# Side-chain swaps in a nanobody modelled against the chaperone NapD

The target is the chaperone NapD from the Terrabacteria group.

Target sequence: MVISSLVVETMPDRTDDVARELALREGVEVHETNGHKIVVTIEADTVDDSHDIASGFIGIEGVTGINLVYANFEDDPTLAEAGTR

Starting nanobody, numbered sequentially: EVQLLESGGGLVQPGGSLRLSCAASGFTAKSGLMSWVRQAPGKGPEWVSGITIRRGRTYYADSVKGRFTISRDNSKNTLYLQMNSLRAEDTAVYYCARHDFDPDTYQISGYYRGQGTLVTVSS

In silico complex, binder last:
Amino acid sequence: MVISSLVVETMPDRTDDVARELALREGVEVHETNGHKIVVTIEADTVDDSHDIASGFIGIEGVTGINLVYANFEDDPTLAEAGTR
Amino acid sequence: EVQLLESGGGLVQPGGSLRLSCAASGFTAKSGLMSWVRQAPGKGPEWVSGITIRRGRTYYADSVKGRFTISRDNSKNTLYLQMNSLRAEDTAVYYCARHDFDPDTYQISGYYRGQGTLVTVSS
Repeated sequence: MVISSLVVETMPDRTDDVARELALREGVEVHETNGHKIVVTIEADTVDDSHDIASGFIGIEGVTGINLVYANFEDDPTLAEAGTR
Repeated sequence: EVQLLESGGGLVQPGGSLRLSCAASGFTAKSGLMSWVRQAPGKGPEWVSGITIRRGRTYYADSVKGRFTISRDNSKNTLYLQMNSLRAEDTAVYYCARHDFDPDTYQISGYYRGQGTLVTVSS
């Protein structure tokens, strides 16, 4: 299990709508909104799943940027297998 | 050289169906989002649907949910949009778009859009 913290940047008039859409996404929690930036976490099974979920945010109308703030990789079961595949 | 080439547009009656295709070539990124974006005459671009490149998660605008289905054939690098129950308001130029996504920083690292294919829904 991997937990990632992200900042999602939005157009000025879209922040509340984007936050609502993010909150509906599987594994995604919205923690705070400050101006045109939304702090979210993604809980996923693997780093690849976390990345894939975040890449889906691009389609939400009003998203202008995504930035990784922190990720805990120690609980990713695939990290022990990275050198074998 | 990267390319996105749309096809399948045309004239269709209300209630009809069309399937759009987008052939992708030259892309090396393994992560991101492929999308359909449409632009009706005199309006700004409207995102329609997207599918994530790595896991194939699909998303739809509310205006098309239940009527449109996005899919992808990984073996052919081809993106599809099946459009059913078409309405006059679906008339637009439909663009295939791709956002590349940096797996290390989670930042958008590229944006690409094809030249579009015209869909006209008219009696």

Every structure and binding outcome here comes from computation, not measurement.

## Step 1: R57K and D102E

Introduced together, R57K and D102E give a far lower predicted affinity. In the parent, the best design so far, CDR2 Arg57 forms salt bridges with target Asp49 and Asp52 and rests against Ile53, while binder Asp102 has no stable contact. The variant cannot be placed reliably. Lysine may bridge the carboxylates less well, but neither swap is tested alone.

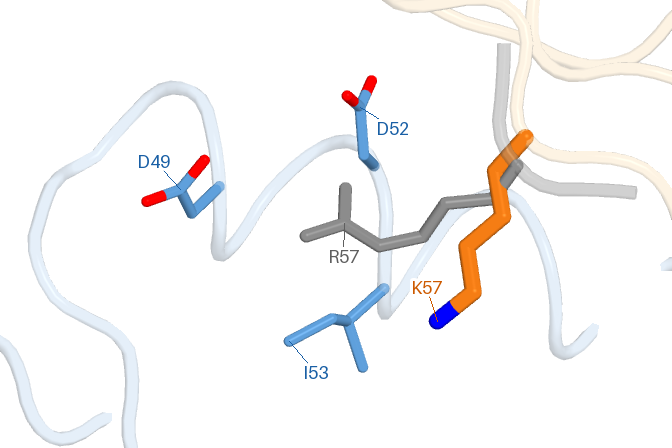
R57K near target Asp49, Asp52 and Ile53, with the old side chain gray, the new one orange and target residues blue. Here and below, any dashes link polar atoms that lie close in one sampled model; the text goes by what most predictions agree on, which may be fewer bonds.

## Step 2: T52S and P103F

With T52S and P103F, predicted binding deteriorates sharply. Binder Thr52 lies against target Asp52 and hydrogen-bonds to it, and CDR3 Pro103 meets target His51. The variant's position is uncertain, so either the missing methyl group or the bulky ring replacing proline could be responsible.

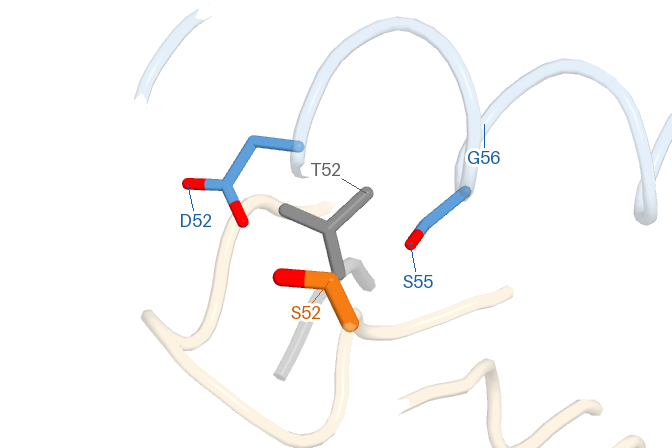
T52S beside target Asp52, Ser55 and Gly56.

## Step 3: S31Q and G32S

The computed effect of S31Q with G32S is strongly unfavorable. In CDR1, Ser31 has no steady partner, but the Gly32 backbone hydrogen-bonds to target Ser55. A side chain at position 32 might crowd this close approach, though no dependable complex emerges to confirm it.

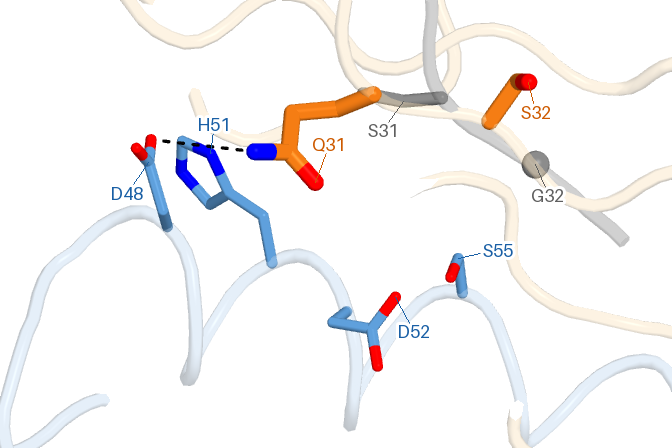
S31Q and G32S with target Asp48, His51, Asp52 and Ser55.

## Step 4: G56D

G56D is predicted to be severely affinity-reducing. Binder Gly56 in CDR2 only grazes target Asp52, and the variant has no settled placement, so contacts explain little. The loop may need glycine's flexibility, or the acidic target surface may repel the new charge.

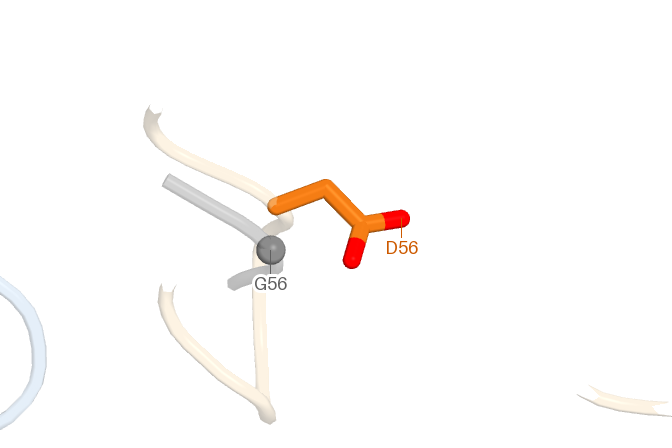
G56D, with no target residue near enough to be drawn.

## Step 5: F101V

The modelled outcome of F101V is a loss of binding. Phe101 in CDR3 covers target His51, Ala54, Ser55, Ile58 and Ile66, whereas valine merely brushes Ser55 and Ile58 and is probably too short for this patch. The bond from binder Gly32 to target Ser55 also disappears, as does the salt bridge from binder Arg57 to target Asp49.

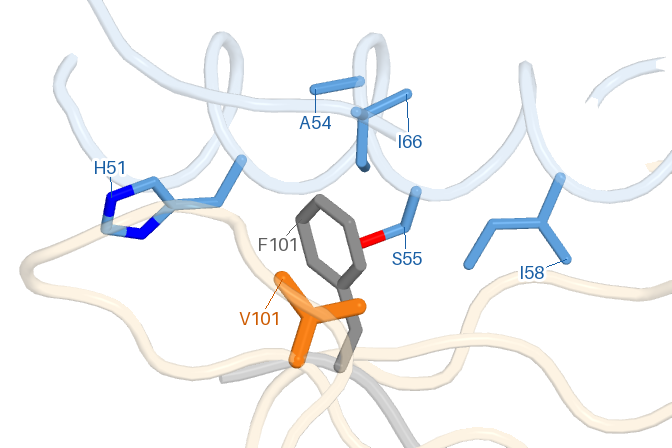
F101V facing target His51, Ala54, Ser55, Ile58 and Ile66.

## Step 6: P103H and T105F

Carrying P103H and T105F, the nanobody is expected to bind far more weakly than the parent. Binder Pro103 touches target His51, and binder Thr105 pairs backbone to backbone with Leu68 on a target strand. The variant finds no convincing fit, perhaps because the swaps disturb the CDR3 shape behind that pairing.

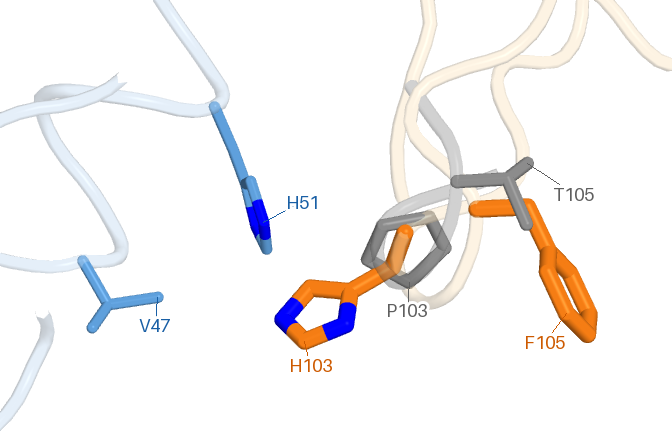
P103H and T105F near target Val47 and His51.

## Step 7: F101D and Y106F

Together, F101D and Y106F leave predicted affinity badly compromised. Binder Tyr106 nestles among target Leu6, Ser50, His51, Ala54 and Leu68 and hydrogen-bonds to Ser50. The swaps remove its hydroxyl and bring a charge to the largely nonpolar patch under binder Phe101. Either could be costly, and the new contacts are unresolved.

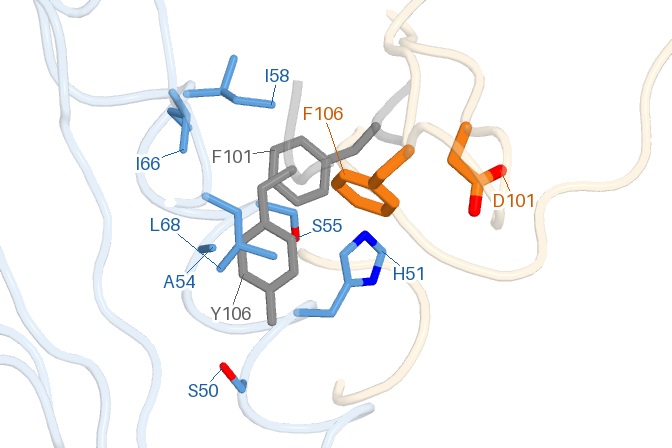
F101D and Y106F, overlaid on the parent's pose, with target Ser50, His51, Ala54, Ser55, Ile58, Ile66 and Leu68.

## Step 8: S31G and T52D

With S31G and T52D, computed binding falls far below the parent's. Binder Ser31 has no lasting contact to lose, but T52D puts a carboxylate where threonine hydrogen-bonds to target Asp52. Repulsion is a plausible cause, although the variant has no trustworthy structure and glycine could also loosen CDR1.

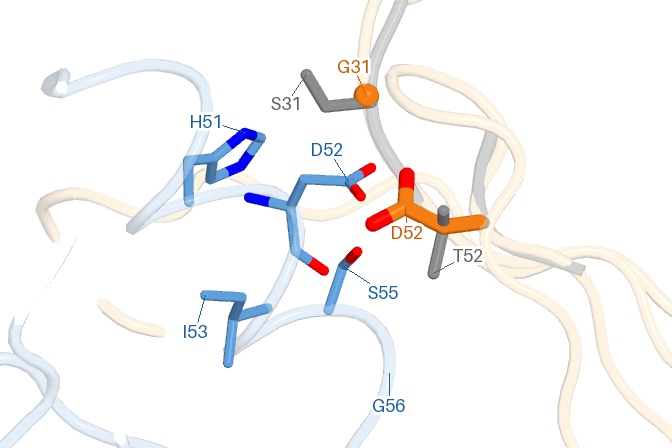
S31G and T52D, overlaid on the parent's pose, with target His51, Asp52, Ile53, Ser55 and Gly56.

## Step 9: R54K

R54K is unfavorable for predicted binding. Like arginine, lysine at this CDR2 position lies against target Asp48 and forms a salt bridge with it, so local contacts do not explain the drop. Farther away, binder Phe101 leaves target Ile66 and binder Thr105 loses its bond to target Leu68, suggesting a shift of CDR3.

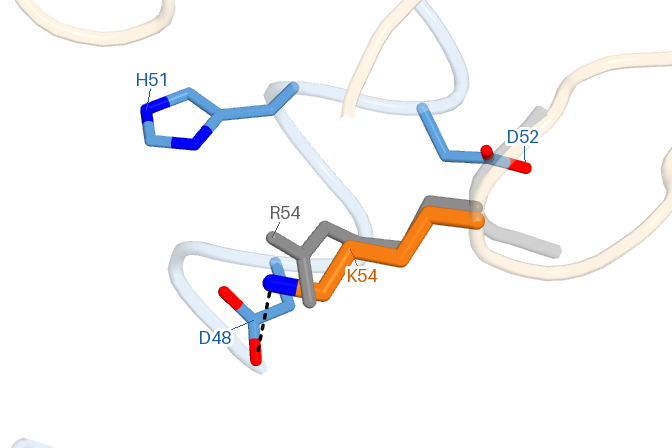
R54K beside target Asp48, His51 and Asp52.

## Step 10: F101I and Q107E

F101I with Q107E is computed to be roughly affinity-neutral. Binder Ile101 keeps only target Ser55 and Ile58 from the ring's footprint. Binder Gln107 hydrogen-bonds to target Asn67, while glutamate just skims Ile66 and Asn67.

Elsewhere, binder Thr52 reaches target Ser55 and binder Arg55 gains a salt bridge to target Asp48. Binder Arg57 loses its bridge to target Asp52, and binder Pro103 leaves target His51. These changes may cancel, and the starting design remains the parent.

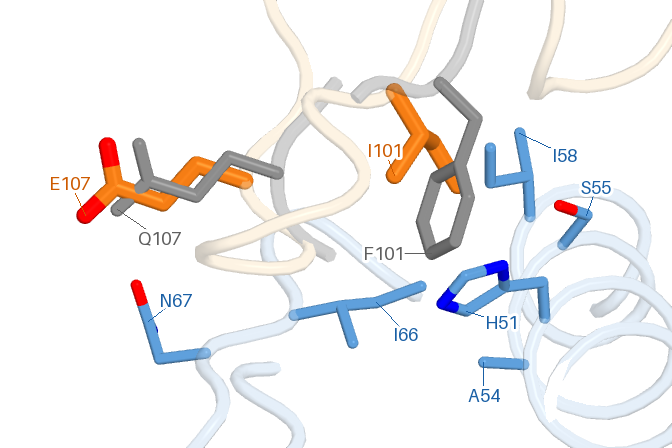
F101I and Q107E with target His51, Ala54, Ser55, Ile58, Ile66 and Asn67.

## Step 11: Y106L

Introduced alone, Y106L gives a greatly reduced predicted affinity, with no well-defined complex. Leucine is hydrophobic but lacks both the flat ring that fits among target Leu6, His51, Ala54 and Leu68 and a hydroxyl for target Ser50. This site probably needs one or both.

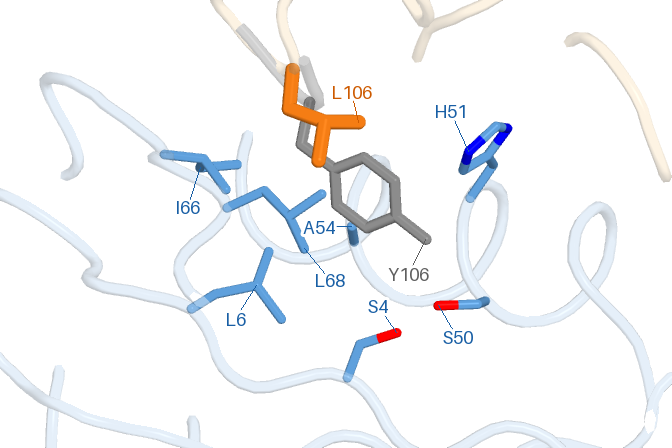
Y106L among target Ser4, Leu6, Ser50, His51, Ala54, Ile66 and Leu68.

## Step 12: S31Y

With S31Y, predicted binding improves. Where serine has no steady partner, tyrosine hydrogen-bonds to target Asp48 and lies against Asp48 and His51. Binder Arg54 also gains packing and a backbone hydrogen bond with target Asp52.

These additions appear to outweigh the contacts lost between binder Tyr59, Phe101 and Thr105 and target Gly56, Ile66 and Leu68, respectively. The variant becomes the parent.

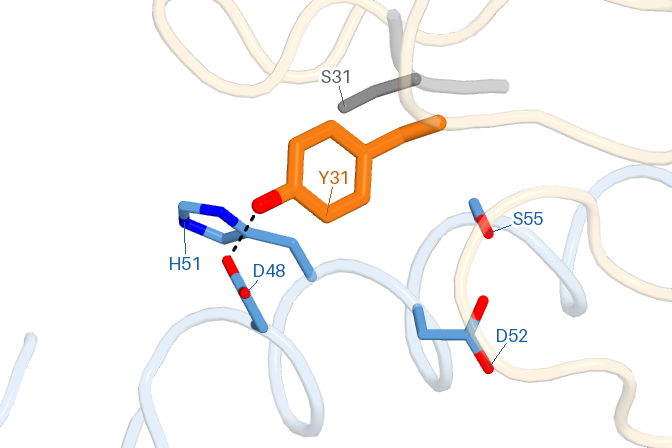
S31Y near target Asp48, His51, Asp52 and Ser55.

## Step 13: L33W and G56I

The modelled effect of L33W with G56I is highly unfavorable. Leu33 in CDR1 sits against target Ile58, while binder Gly56 hardly reaches target Asp52. Tryptophan may be too large, or isoleucine may strain CDR2, but the variant's placement is too doubtful to tell.

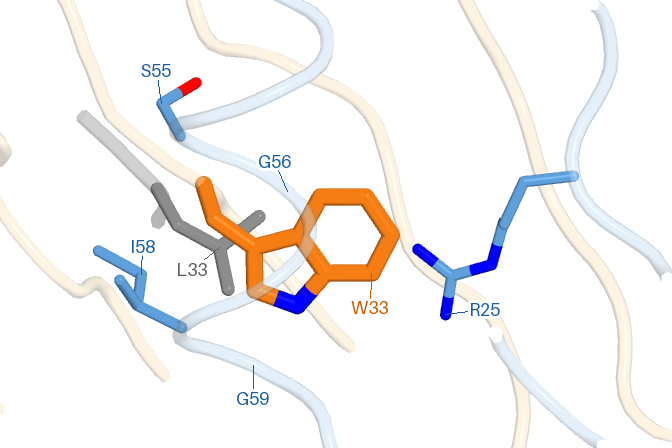
L33W with target Arg25, Ser55, Gly56, Ile58 and Gly59.

## Step 14: R54L and F101I

R54L with F101I is predicted to be affinity-enhancing. Binder Leu54 trades the salt bridge with target Asp48 for packing against that residue and keeps the backbone bond to target Asp52. In this parent, binder Phe101 touches target Ala54 and Ser55, whereas isoleucine engages Ser55 and Ile58.

Binder Thr52 adds contact with target Ser55, and binder Tyr59 and Thr105 regain target Gly56 and Leu68, respectively. The loops may seat better, though neither swap can be credited alone. Both join S31Y in the new parent.

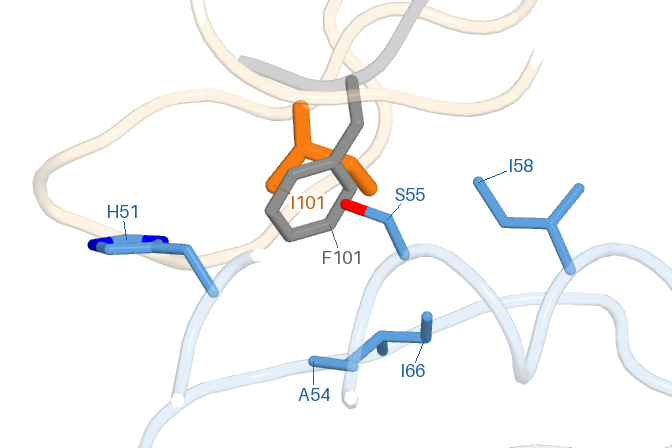
F101I facing target His51, Ala54, Ser55, Ile58 and Ile66.

## Step 15: G32I and Y59W

The computed outcome of G32I and Y59W is a large loss of binding. Binder Gly32 bonds through its backbone to target Ser55, and CDR2 Tyr59 leans on target Arg25 and Gly56. No clear binding mode remains, and added bulk at either site could hold the surfaces apart.

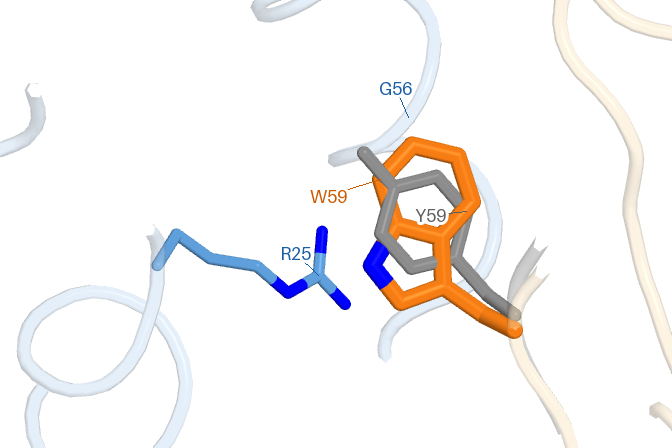
Y59W, overlaid on the parent's pose, with target Arg25 and Gly56.

## Step 16: Y31N and H99F

Carrying Y31N and H99F, the nanobody is expected to be a much weaker binder. Asparagine removes the ring that meets target Asp48 and His51, and phenylalanine replaces CDR3 His99, which touches target Ile58. The new contacts cannot be assigned, and each swap's share is unknown.

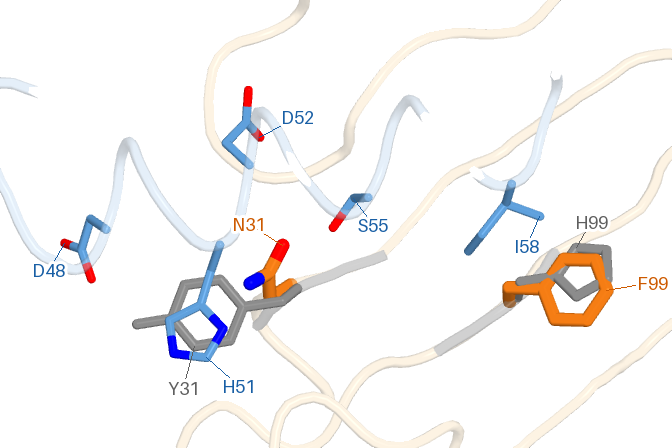
Y31N and H99F, overlaid on the parent's pose, with target Asp48, His51, Asp52, Ser55 and Ile58.

## Step 17: Y31T

Introduced into the parent, Y31T lowers predicted affinity. Threonine still touches target His51 but loses the hydrogen bond and packing with Asp48, probably for lack of reach. The salt bridge from binder Lys30 to target Asp48 goes too, and the parent is kept.

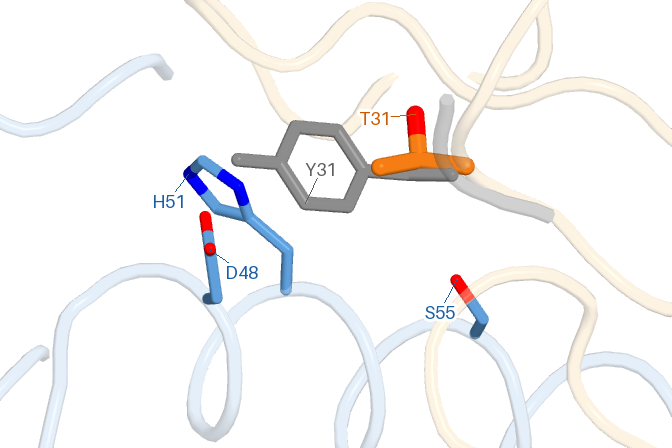
Y31T beside target Asp48, His51 and Ser55.

## S31Y, R54L and F101I combined

The best design of the series comes from step 14 and is predicted to bind far better than the start.

Final sequence: EVQLLESGGGLVQPGGSLRLSCAASGFTAKYGLMSWVRQAPGKGPEWVSGITILRGRTYYADSVKGRFTISRDNSKNTLYLQMNSLRAEDTAVYYCARHDIDPDTYQISGYYRGQGTLVTVSS

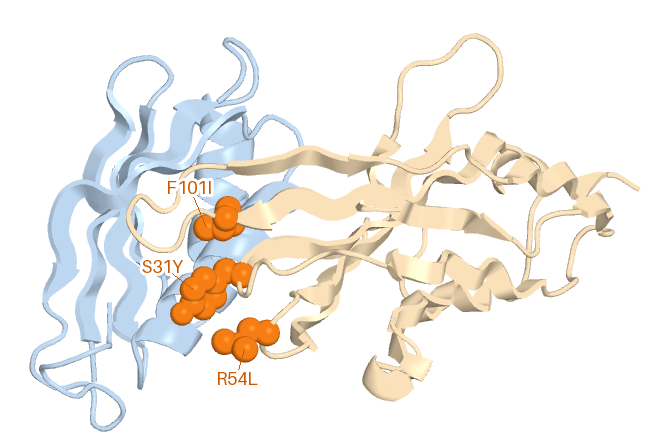
The final complex, with the target pale blue, the binder pale orange and binder Tyr31, Leu54 and Ile101 as orange spheres.

The predictions favor a binder that covers the NapD helix running from Val47 toward Gly59. Its acidic end suits binder Arg55 and Arg57 for salt bridges to target Asp49 and Asp52, binder Thr52 for a hydrogen bond, and binder Lys30 and a long aromatic donor, Tyr31, for target Asp48. Binder position 54 needs no charge, since leucine serves alongside Ile101.

Around target Ile58, the models favor packing by binder Leu33, His99 and a hydrophobic residue larger than valine at 101. By the target strands, they favor binder Tyr106, with Thr105 and Gln107 supplying hydrogen bonds.

The predictions disfavor threonine at binder position 31, lysine at 54, aspartate at 56 and leucine at 106. Paired swaps also argue, less conclusively, against aspartate at binder positions 52 or 101 and against replacing binder Gly32 or Pro103.